# A nanobody against an Escherichia coli YhcH/YjgK/YiaL family protein

The surface this nanobody covers combines a helical face, a short strand with its adjoining loop, and the end of the target chain. Hydrophobic side chains lie there among acidic and basic ones. Nothing here is measured: the complexes are predicted, and each outcome is a computed assessment of their interfaces.

Target: MFTSKLNEINKFKFIDRDLLAIIDFSRKLIINCQDTGKYDINEDAFIIIADDYTDAPDKKKWEVHEQYIDIQILLSGREYIGFTNSSMVVEENYLNEKDIAFGSIQSNENILLLEPGELAIFYPGEPHRPLCSKGKRELVKKAIVKVHKRVLDK

Starting nanobody: QVQLVESGGGLVQAGDSLRVSCAGSGFTINLNAMGWFRQAPGKEREFVASISYDGSTNYADSVRGRFTISRDNAESMMYLQMNSLKPEDTAVYYCAASRRLNIPRLRRSDVAYWGQGTQVTVSS

Predicted complex (target, then binder):
């Protein structure tokens, strides 16, 4: 897992250059358009812009992906995202159809607060629980950039 | 589905200029690394020019200073402007795109998508 401000991520030279280019392209797209929808970028990447509500963590599912890198960008509101170094116990498996599985974790979880203009990167195999609140439910607008892991194959 | 379609080839005389074009669909034209390759009869397909997401360009030594690669995202087009053409420039010109976004020099092994080619013939 990696987290940064969207407008400061390019200074991290250890991040894959093609991944950084996709993030920079997505930033420019978001500046020009924040309408909800799915926007195809190329064969390896797409962006989803969505409105959604946060809720108590116990009402949100842990999820994991196997094929796509998951880049969570907060555009408005306030979002907590659970993350862990532990493995997820898979309870609902849609990996073949949708590149997603849902489940639970059995050990310590961590929590990340995203503010508008911040992002988190979750790589394949990294469990996360998005759309959490601490306190009241909040409306958030977010962009989710999906990047196929083959972009990292050099 | 990515598709690349070249156009603008033809017969010209030595010293003339010609612009070949590549229409790209199925991806954003300015995002992926792209380039031009060419193949003369009986020879291997060779690199001509490339352009990357960061705007960096590279040229084969045989065309440097004469050819210019560019892209236009609004029209979904890539171009190769060929000036001071020589009979040695006679070839089928292929549009190429990589899955990679930033490559200093596009190699054949980096190419994921090829166009069908457009013939350029330079008479003496």
């Amino acid at each position: 897992m990696f987290t940064s401000k969207l407008n400061e991520i390019n200074k991290f030279k250890f991040i894959d250059r093609d991944l950084l280019a996709i993030i920079d392209f997505s930033r420019k797209l978001i500046i020009n358009c924040q309408d909800t929808g799915k926007y195809d970028i190329n064969e390896d990447a797409f962006i989803i812009i969505a409105d959604d509500y946060t809720d108590a963590p116990d009402k949100k599912k842990w999820e994991v992906h196997e094929q796509y890198i998951d880049i969570q960008i907060l555009l408005s509101g306030r979002e907590y995202i659970g993350f862990t170094n532990s493995s997820m116990v898979v309870e609902e498996n849609y990996l073949n159809e949708k590149d997603i599985a849902f489940g639970s974790i059995q050990s310590n979880e961590n929590i990340l607060l995203l503010e508008p203009g911040e992002l988190a990167i979750f790589y394949p195999g990294e469990p996360h629980r998005p759309l959490c609140s601490k306190g009241k439910r909040e409306l958030v607008k977010k962009a989710i950039v999906k990047v196929h892991k083959r972009v990292l194959d050099k | 589905q990515v598709q690349l379609v070249e156009s603008g080839g033809g017969l010209v005389q030595a010293g003339d200029s010609l612009r070949v074009s590549c229409a790209g669909s199925g991806f954003t034209i300015n995002l992926n690394a792209m380039g031009w390759f060419r193949q003369a009869p009986g020879k291997e397909r060779e690199f001509v020019a490339s352009i990357s997401y960061d705007g960096s360009t590279n040229y084969a030594d045989s065309v440097r200073g004469r050819f210019t690669i560019s892209r236009d995202n609004a029209e979904s087009m890539m171009y190769l402007q060929m000036n001071s053409l020589k009979p040695e420039d006679t070839a089928v010109y292929y549009c190429a795109a990589s899955r990679r976004l930033n490559i200093p020099r596009l190699r054949r092994s980096d190419v994921a998508y090829w166009g069908q080619g457009t013939q350029v013939t330079v008479s003496s």

Numbering is sequential along each chain rather than by an antibody scheme. Mutations are in the nanobody, and each variant is compared with the baseline, the best design so far.

## 1. T28N

T28 in CDR1 becomes a polar amide. The starting design has no reliable pose, so its contacts are unknown. The modelled interaction weakens, and with the variant also unplaced, no structural reason emerges.

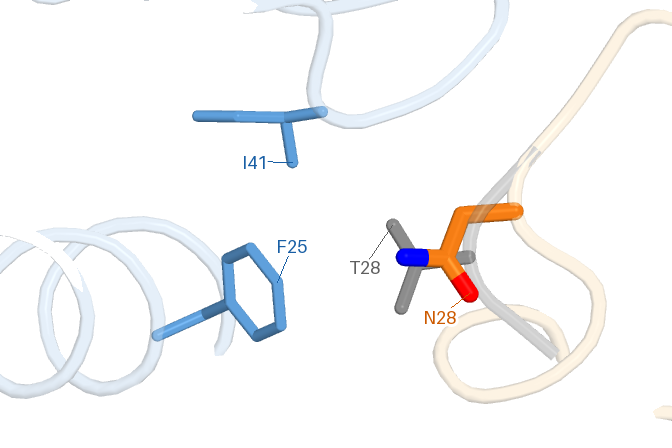
T28N near target F25 and I41, with the old side chain gray, the new one orange and target residues blue. Dashes in these pictures mark polar contacts in a single prediction; the text follows the consensus of the predictions, so the two can differ.

## 2. L31Q

Glutamine replaces L31, a hydrophobic CDR1 residue with no established partners. The modelled interaction is weaker. The pose remains uncertain, leaving the cause open.

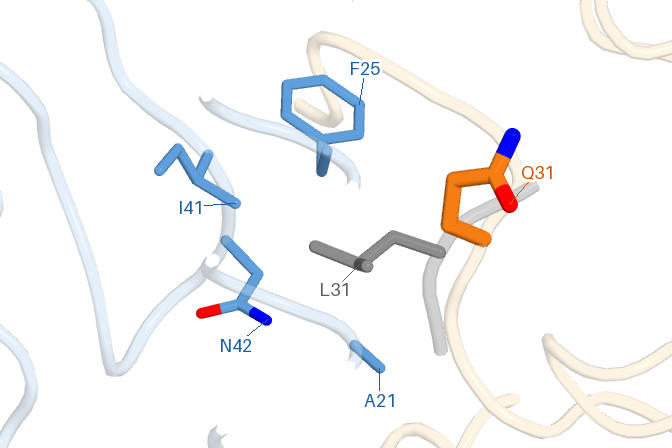
L31Q with target A21, F25, I41 and N42.

## 3. G26K

G26 in CDR1, also without known contacts, gains a long, positive side chain. The modelled interaction is essentially unchanged. No dependable pose appears, and the starting design stays the baseline.

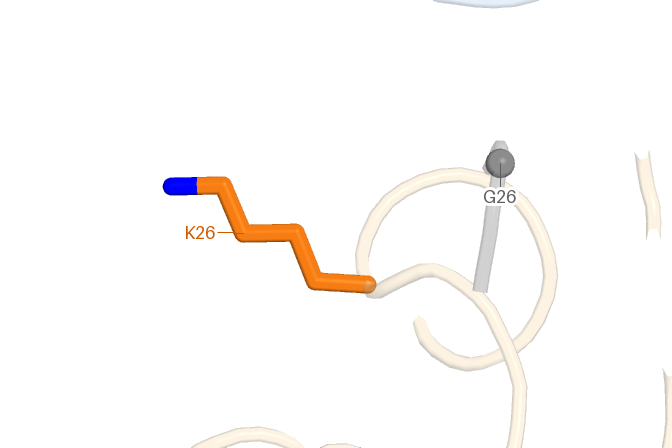
G26K, with the old binder overlaid on the new pose and no target residue near enough to draw.

## 4. T28D

T28, its partners still unknown, takes a negative charge. This weakens the modelled interaction. Both aspartate and the neutral asparagine fall short of threonine, so charge alone is probably not the explanation.

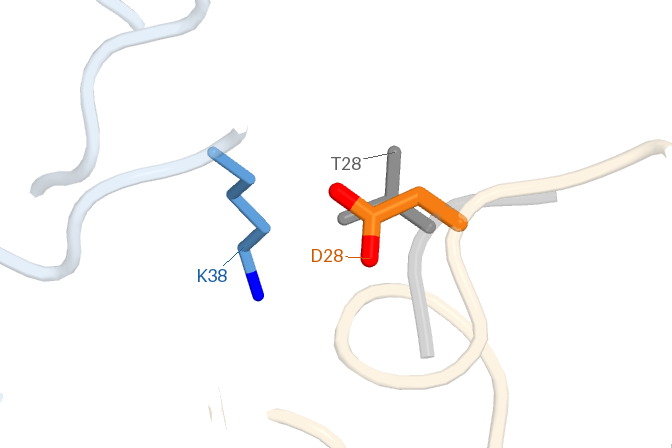
T28D near target K38, with the old binder overlaid on the new pose.

## 5. L31I

L31, with no assignable contacts, becomes its isomer isoleucine. The modelled interaction gets much stronger, and this variant becomes the baseline. A credible pose emerges, with I31 against target F25 and N42. Branching nearer the backbone may give it a better fit beside the aromatic ring.

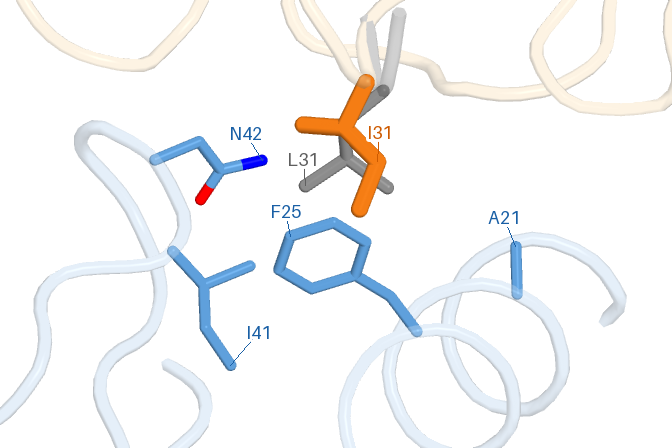
L31I with target A21, F25, I41 and N42.

## 6. L101Y

Tyrosine replaces L101 in CDR3, which nestles against target D18, A21 and I22 and hydrogen-bonds to D18 through its backbone. The modelled interaction weakens sharply, and the pose becomes unreliable. The ring is probably too bulky for this spot on the helix.

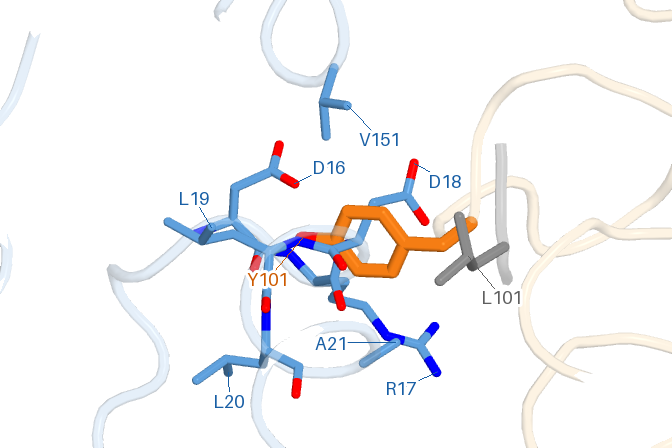
L101Y overlaid on the earlier pose, near target residues including D18 and A21.

## 7. Y53E

Y53 in CDR2 becomes glutamate. The tyrosine lies against target A21, D24 and F25, with hydrogen bonds to D24 and the F25 backbone. The result is a far weaker modelled interaction, without a settled pose. Losing the ring and bringing a negative charge near D24 could both contribute.

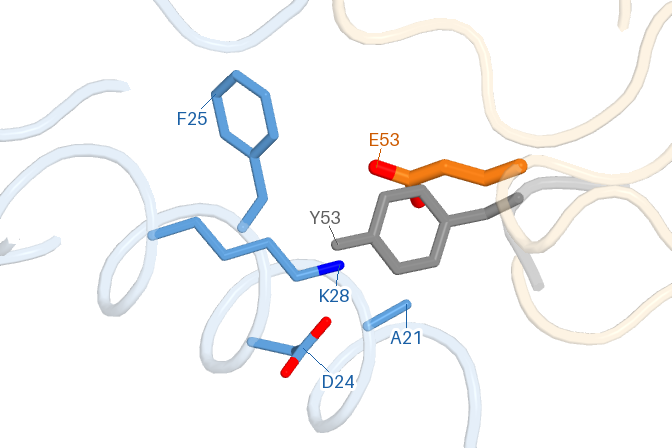
Y53E overlaid on the earlier pose, with target A21, D24, F25 and K28.

## 8. I31A

I31, which touches target F25 and N42, is trimmed to alanine. The modelled interaction becomes much weaker, and the complex loses its defined arrangement. A methyl group presumably cannot fill the space beside F25.

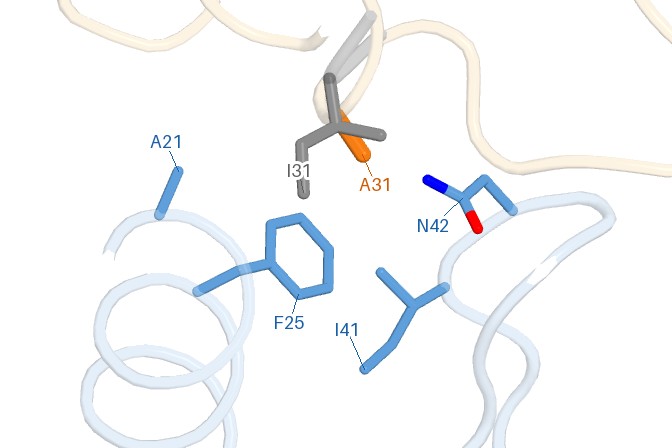
I31A with target A21, F25, I41 and N42.

## 9. Y113H

Histidine replaces Y113 in CDR3, which hydrogen-bonds to target E43. The modelled interaction strengthens, and H113 joins the baseline. It keeps the hydrogen bond and also rests against E43, suggesting that the shorter ring offers its donor while sitting more snugly.

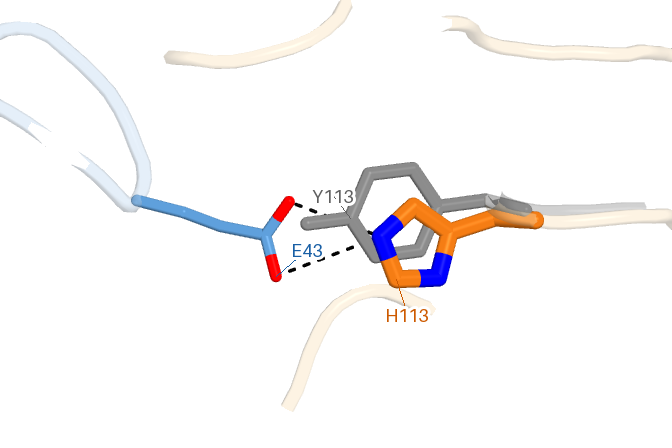
Y113H beside target E43.

## 10. N32D and Y53L

N32 in CDR1, hydrogen-bonded to target N42, becomes aspartate. Y53, with its packing and hydrogen bonds around target D24 and F25, becomes leucine. Together they greatly weaken the modelled interaction, and no trustworthy pose remains. Aspartate lacks the amide's donor group and leucine lacks the ring and hydroxyl, but their effects cannot be separated.

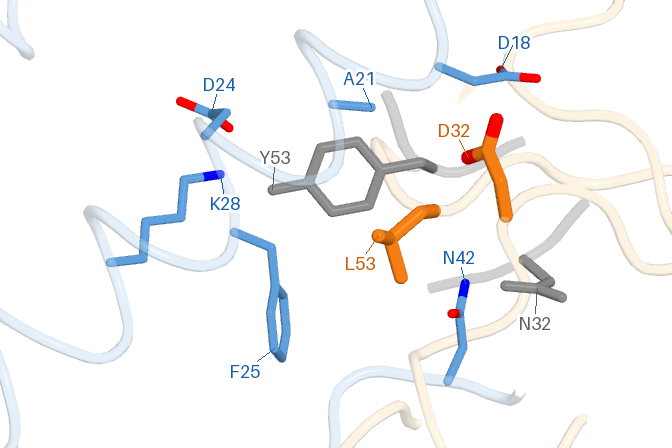
N32D and Y53L overlaid on the earlier pose, near target residues including D24, F25 and N42.

## 11. F27T and N102L

F27 in CDR1, lying against target D40 and I41, becomes threonine. N102 in CDR3, which touches target R17 and makes a backbone hydrogen bond to D18, becomes leucine. The modelled interaction gets stronger, and both mutations are carried forward.

T27 now meets target F25 and hydrogen-bonds to the I41 backbone, while L102 keeps the asparagine's contacts. The new bond at the strand is a plausible benefit, though neither mutation is tested alone.

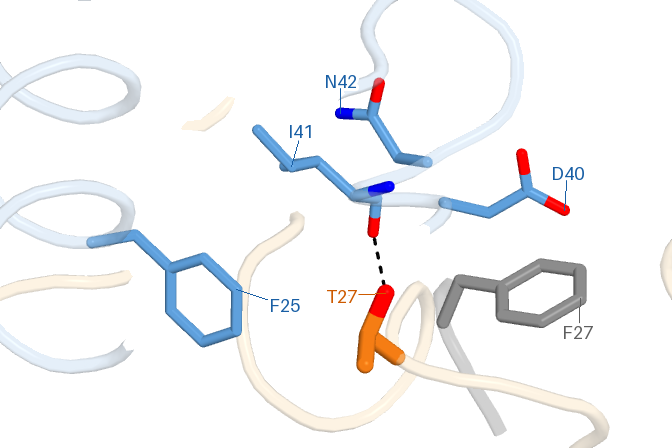
F27T with target F25, D40, I41 and N42.

## 12. I31P

Proline replaces I31, which in this baseline sits against target I22 and F25. The modelled interaction is weaker. P31 retains F25 but loses I22, and although nanobody N32 gains packing against target N42, T27 loses its bond to the I41 backbone. Proline's short reach and constrained backbone may shift the loop.

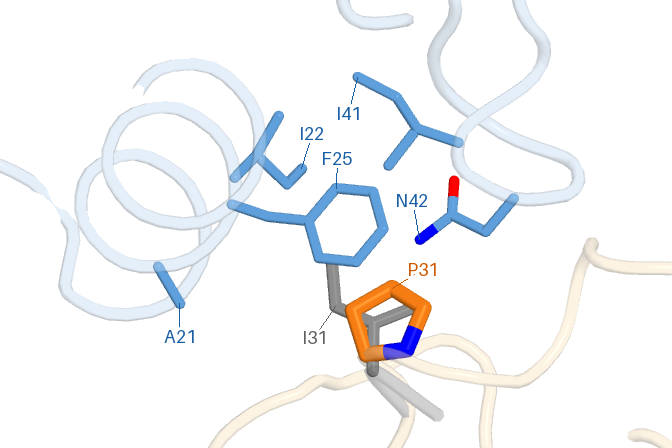
I31P with target A21, I22, F25, I41 and N42.

## 13. L102T

L102, touching target R17 and bonded through its backbone to D18, becomes threonine. The modelled interaction holds roughly steady, and the baseline keeps leucine. T102 preserves the backbone bond and trades the R17 contact for another hydrogen bond to D18, apparently an even exchange.

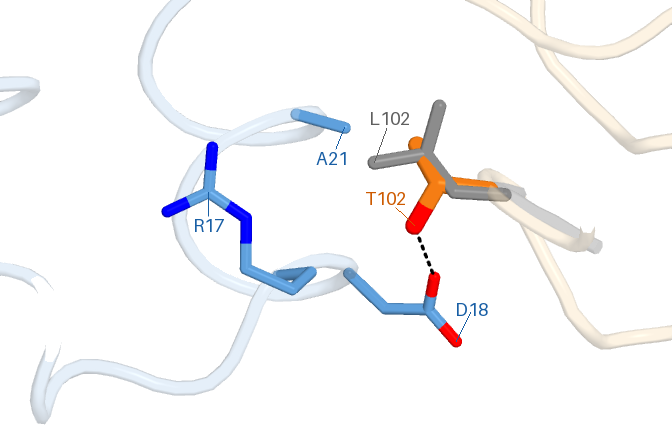
L102T with target R17, D18 and A21.

## 14. H113V

H113, which both touches and hydrogen-bonds to target E43, becomes valine. A much weaker modelled interaction follows. V113 finds no lasting partner, and nanobody Y53 loses its packing against target D24. Unlike tyrosine or histidine, valine has no side-chain donor for E43, which likely accounts for the loss.

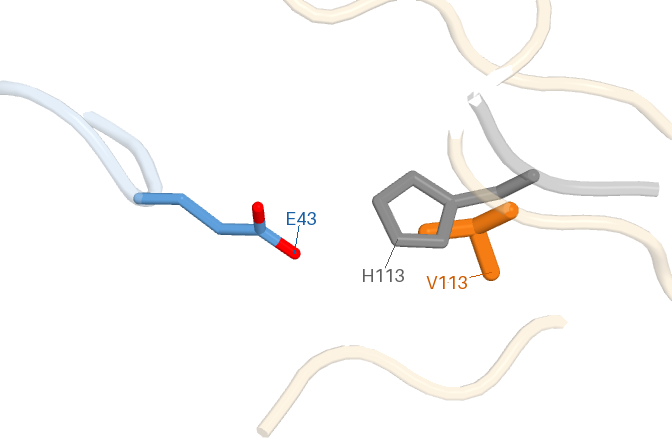
H113V near target E43.

## 15. Y53F and L102F

Phenylalanine replaces both Y53, which spans target A21, D24 and F25, and L102, which meets R17 and D18. The modelled interaction is far weaker, so the baseline stands.

F53 touches only A21 and has neither of tyrosine's hydrogen bonds. F102 lies against R17, D18 and A21 but loses the backbone bond. Nanobody L101 also parts from target I22. New contacts, T27 against target I41 and a salt bridge from nanobody D54 to target R17, do not compensate. Either the missing hydroxyl or the added bulk could be responsible.

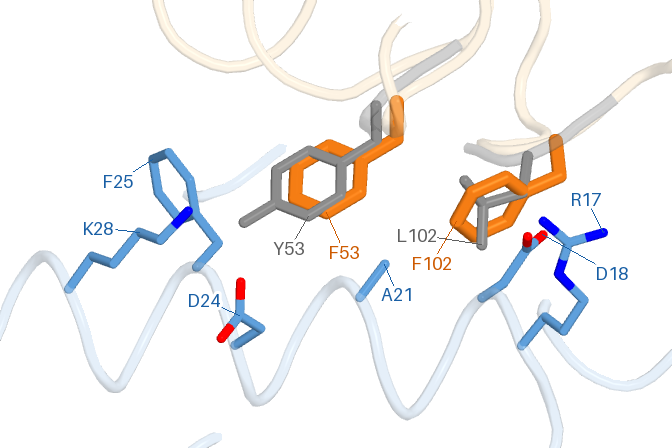
Y53F and L102F with target R17, D18, A21, D24, F25 and K28.

## What this target wants from a binder

The best design is variant 11, carrying F27T, L31I, N102L and Y113H. Its interface is confidently modelled, and its predicted interaction is much stronger than that of the start.

Final nanobody: QVQLVESGGGLVQAGDSLRVSCAGSGTTININAMGWFRQAPGKEREFVASISYDGSTNYADSVRGRFTISRDNAESMMYLQMNSLKPEDTAVYYCAASRRLLIPRLRRSDVAHWGQGTQVTVSS

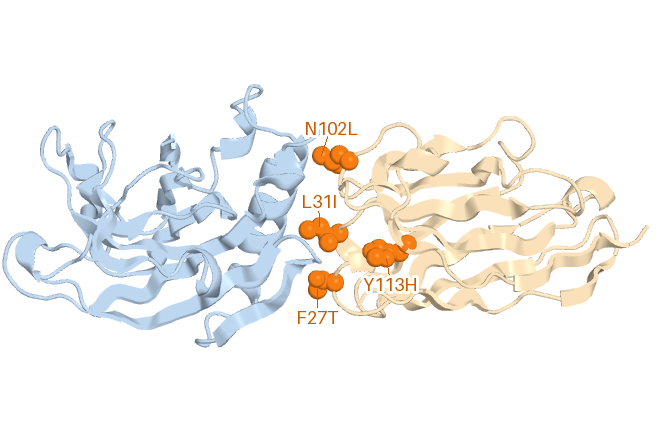
The final complex, with the target pale blue, the nanobody pale orange and the mutated side chains as orange spheres.

On the helical face, the predictions favor closely fitting aliphatic side chains: isoleucine at nanobody position 31 against target I22 and F25, and leucine at 101 against D18, A21 and I22. They favor tyrosine at 53 for its combination of packing and hydrogen bonding. Position 102 accepts leucine or threonine, both preserving the backbone bond to target D18.

Along the strand and loop, the favored partners are polar. Nanobody T27 bonds to the target I41 backbone, N32 to N42, and H113 to E43. Nanobody R99 forms salt bridges with target E43 and D44, and R100 with D18. These arginines also approach the like charges of target R150 and K154, respectively, and neither is tested by mutation.

The predictions argue against shrinking or reshaping I31, an aromatic ring at 101, an acid at 53, asparagine or aspartate at 28, and removing the hydrogen-bond donor at 113.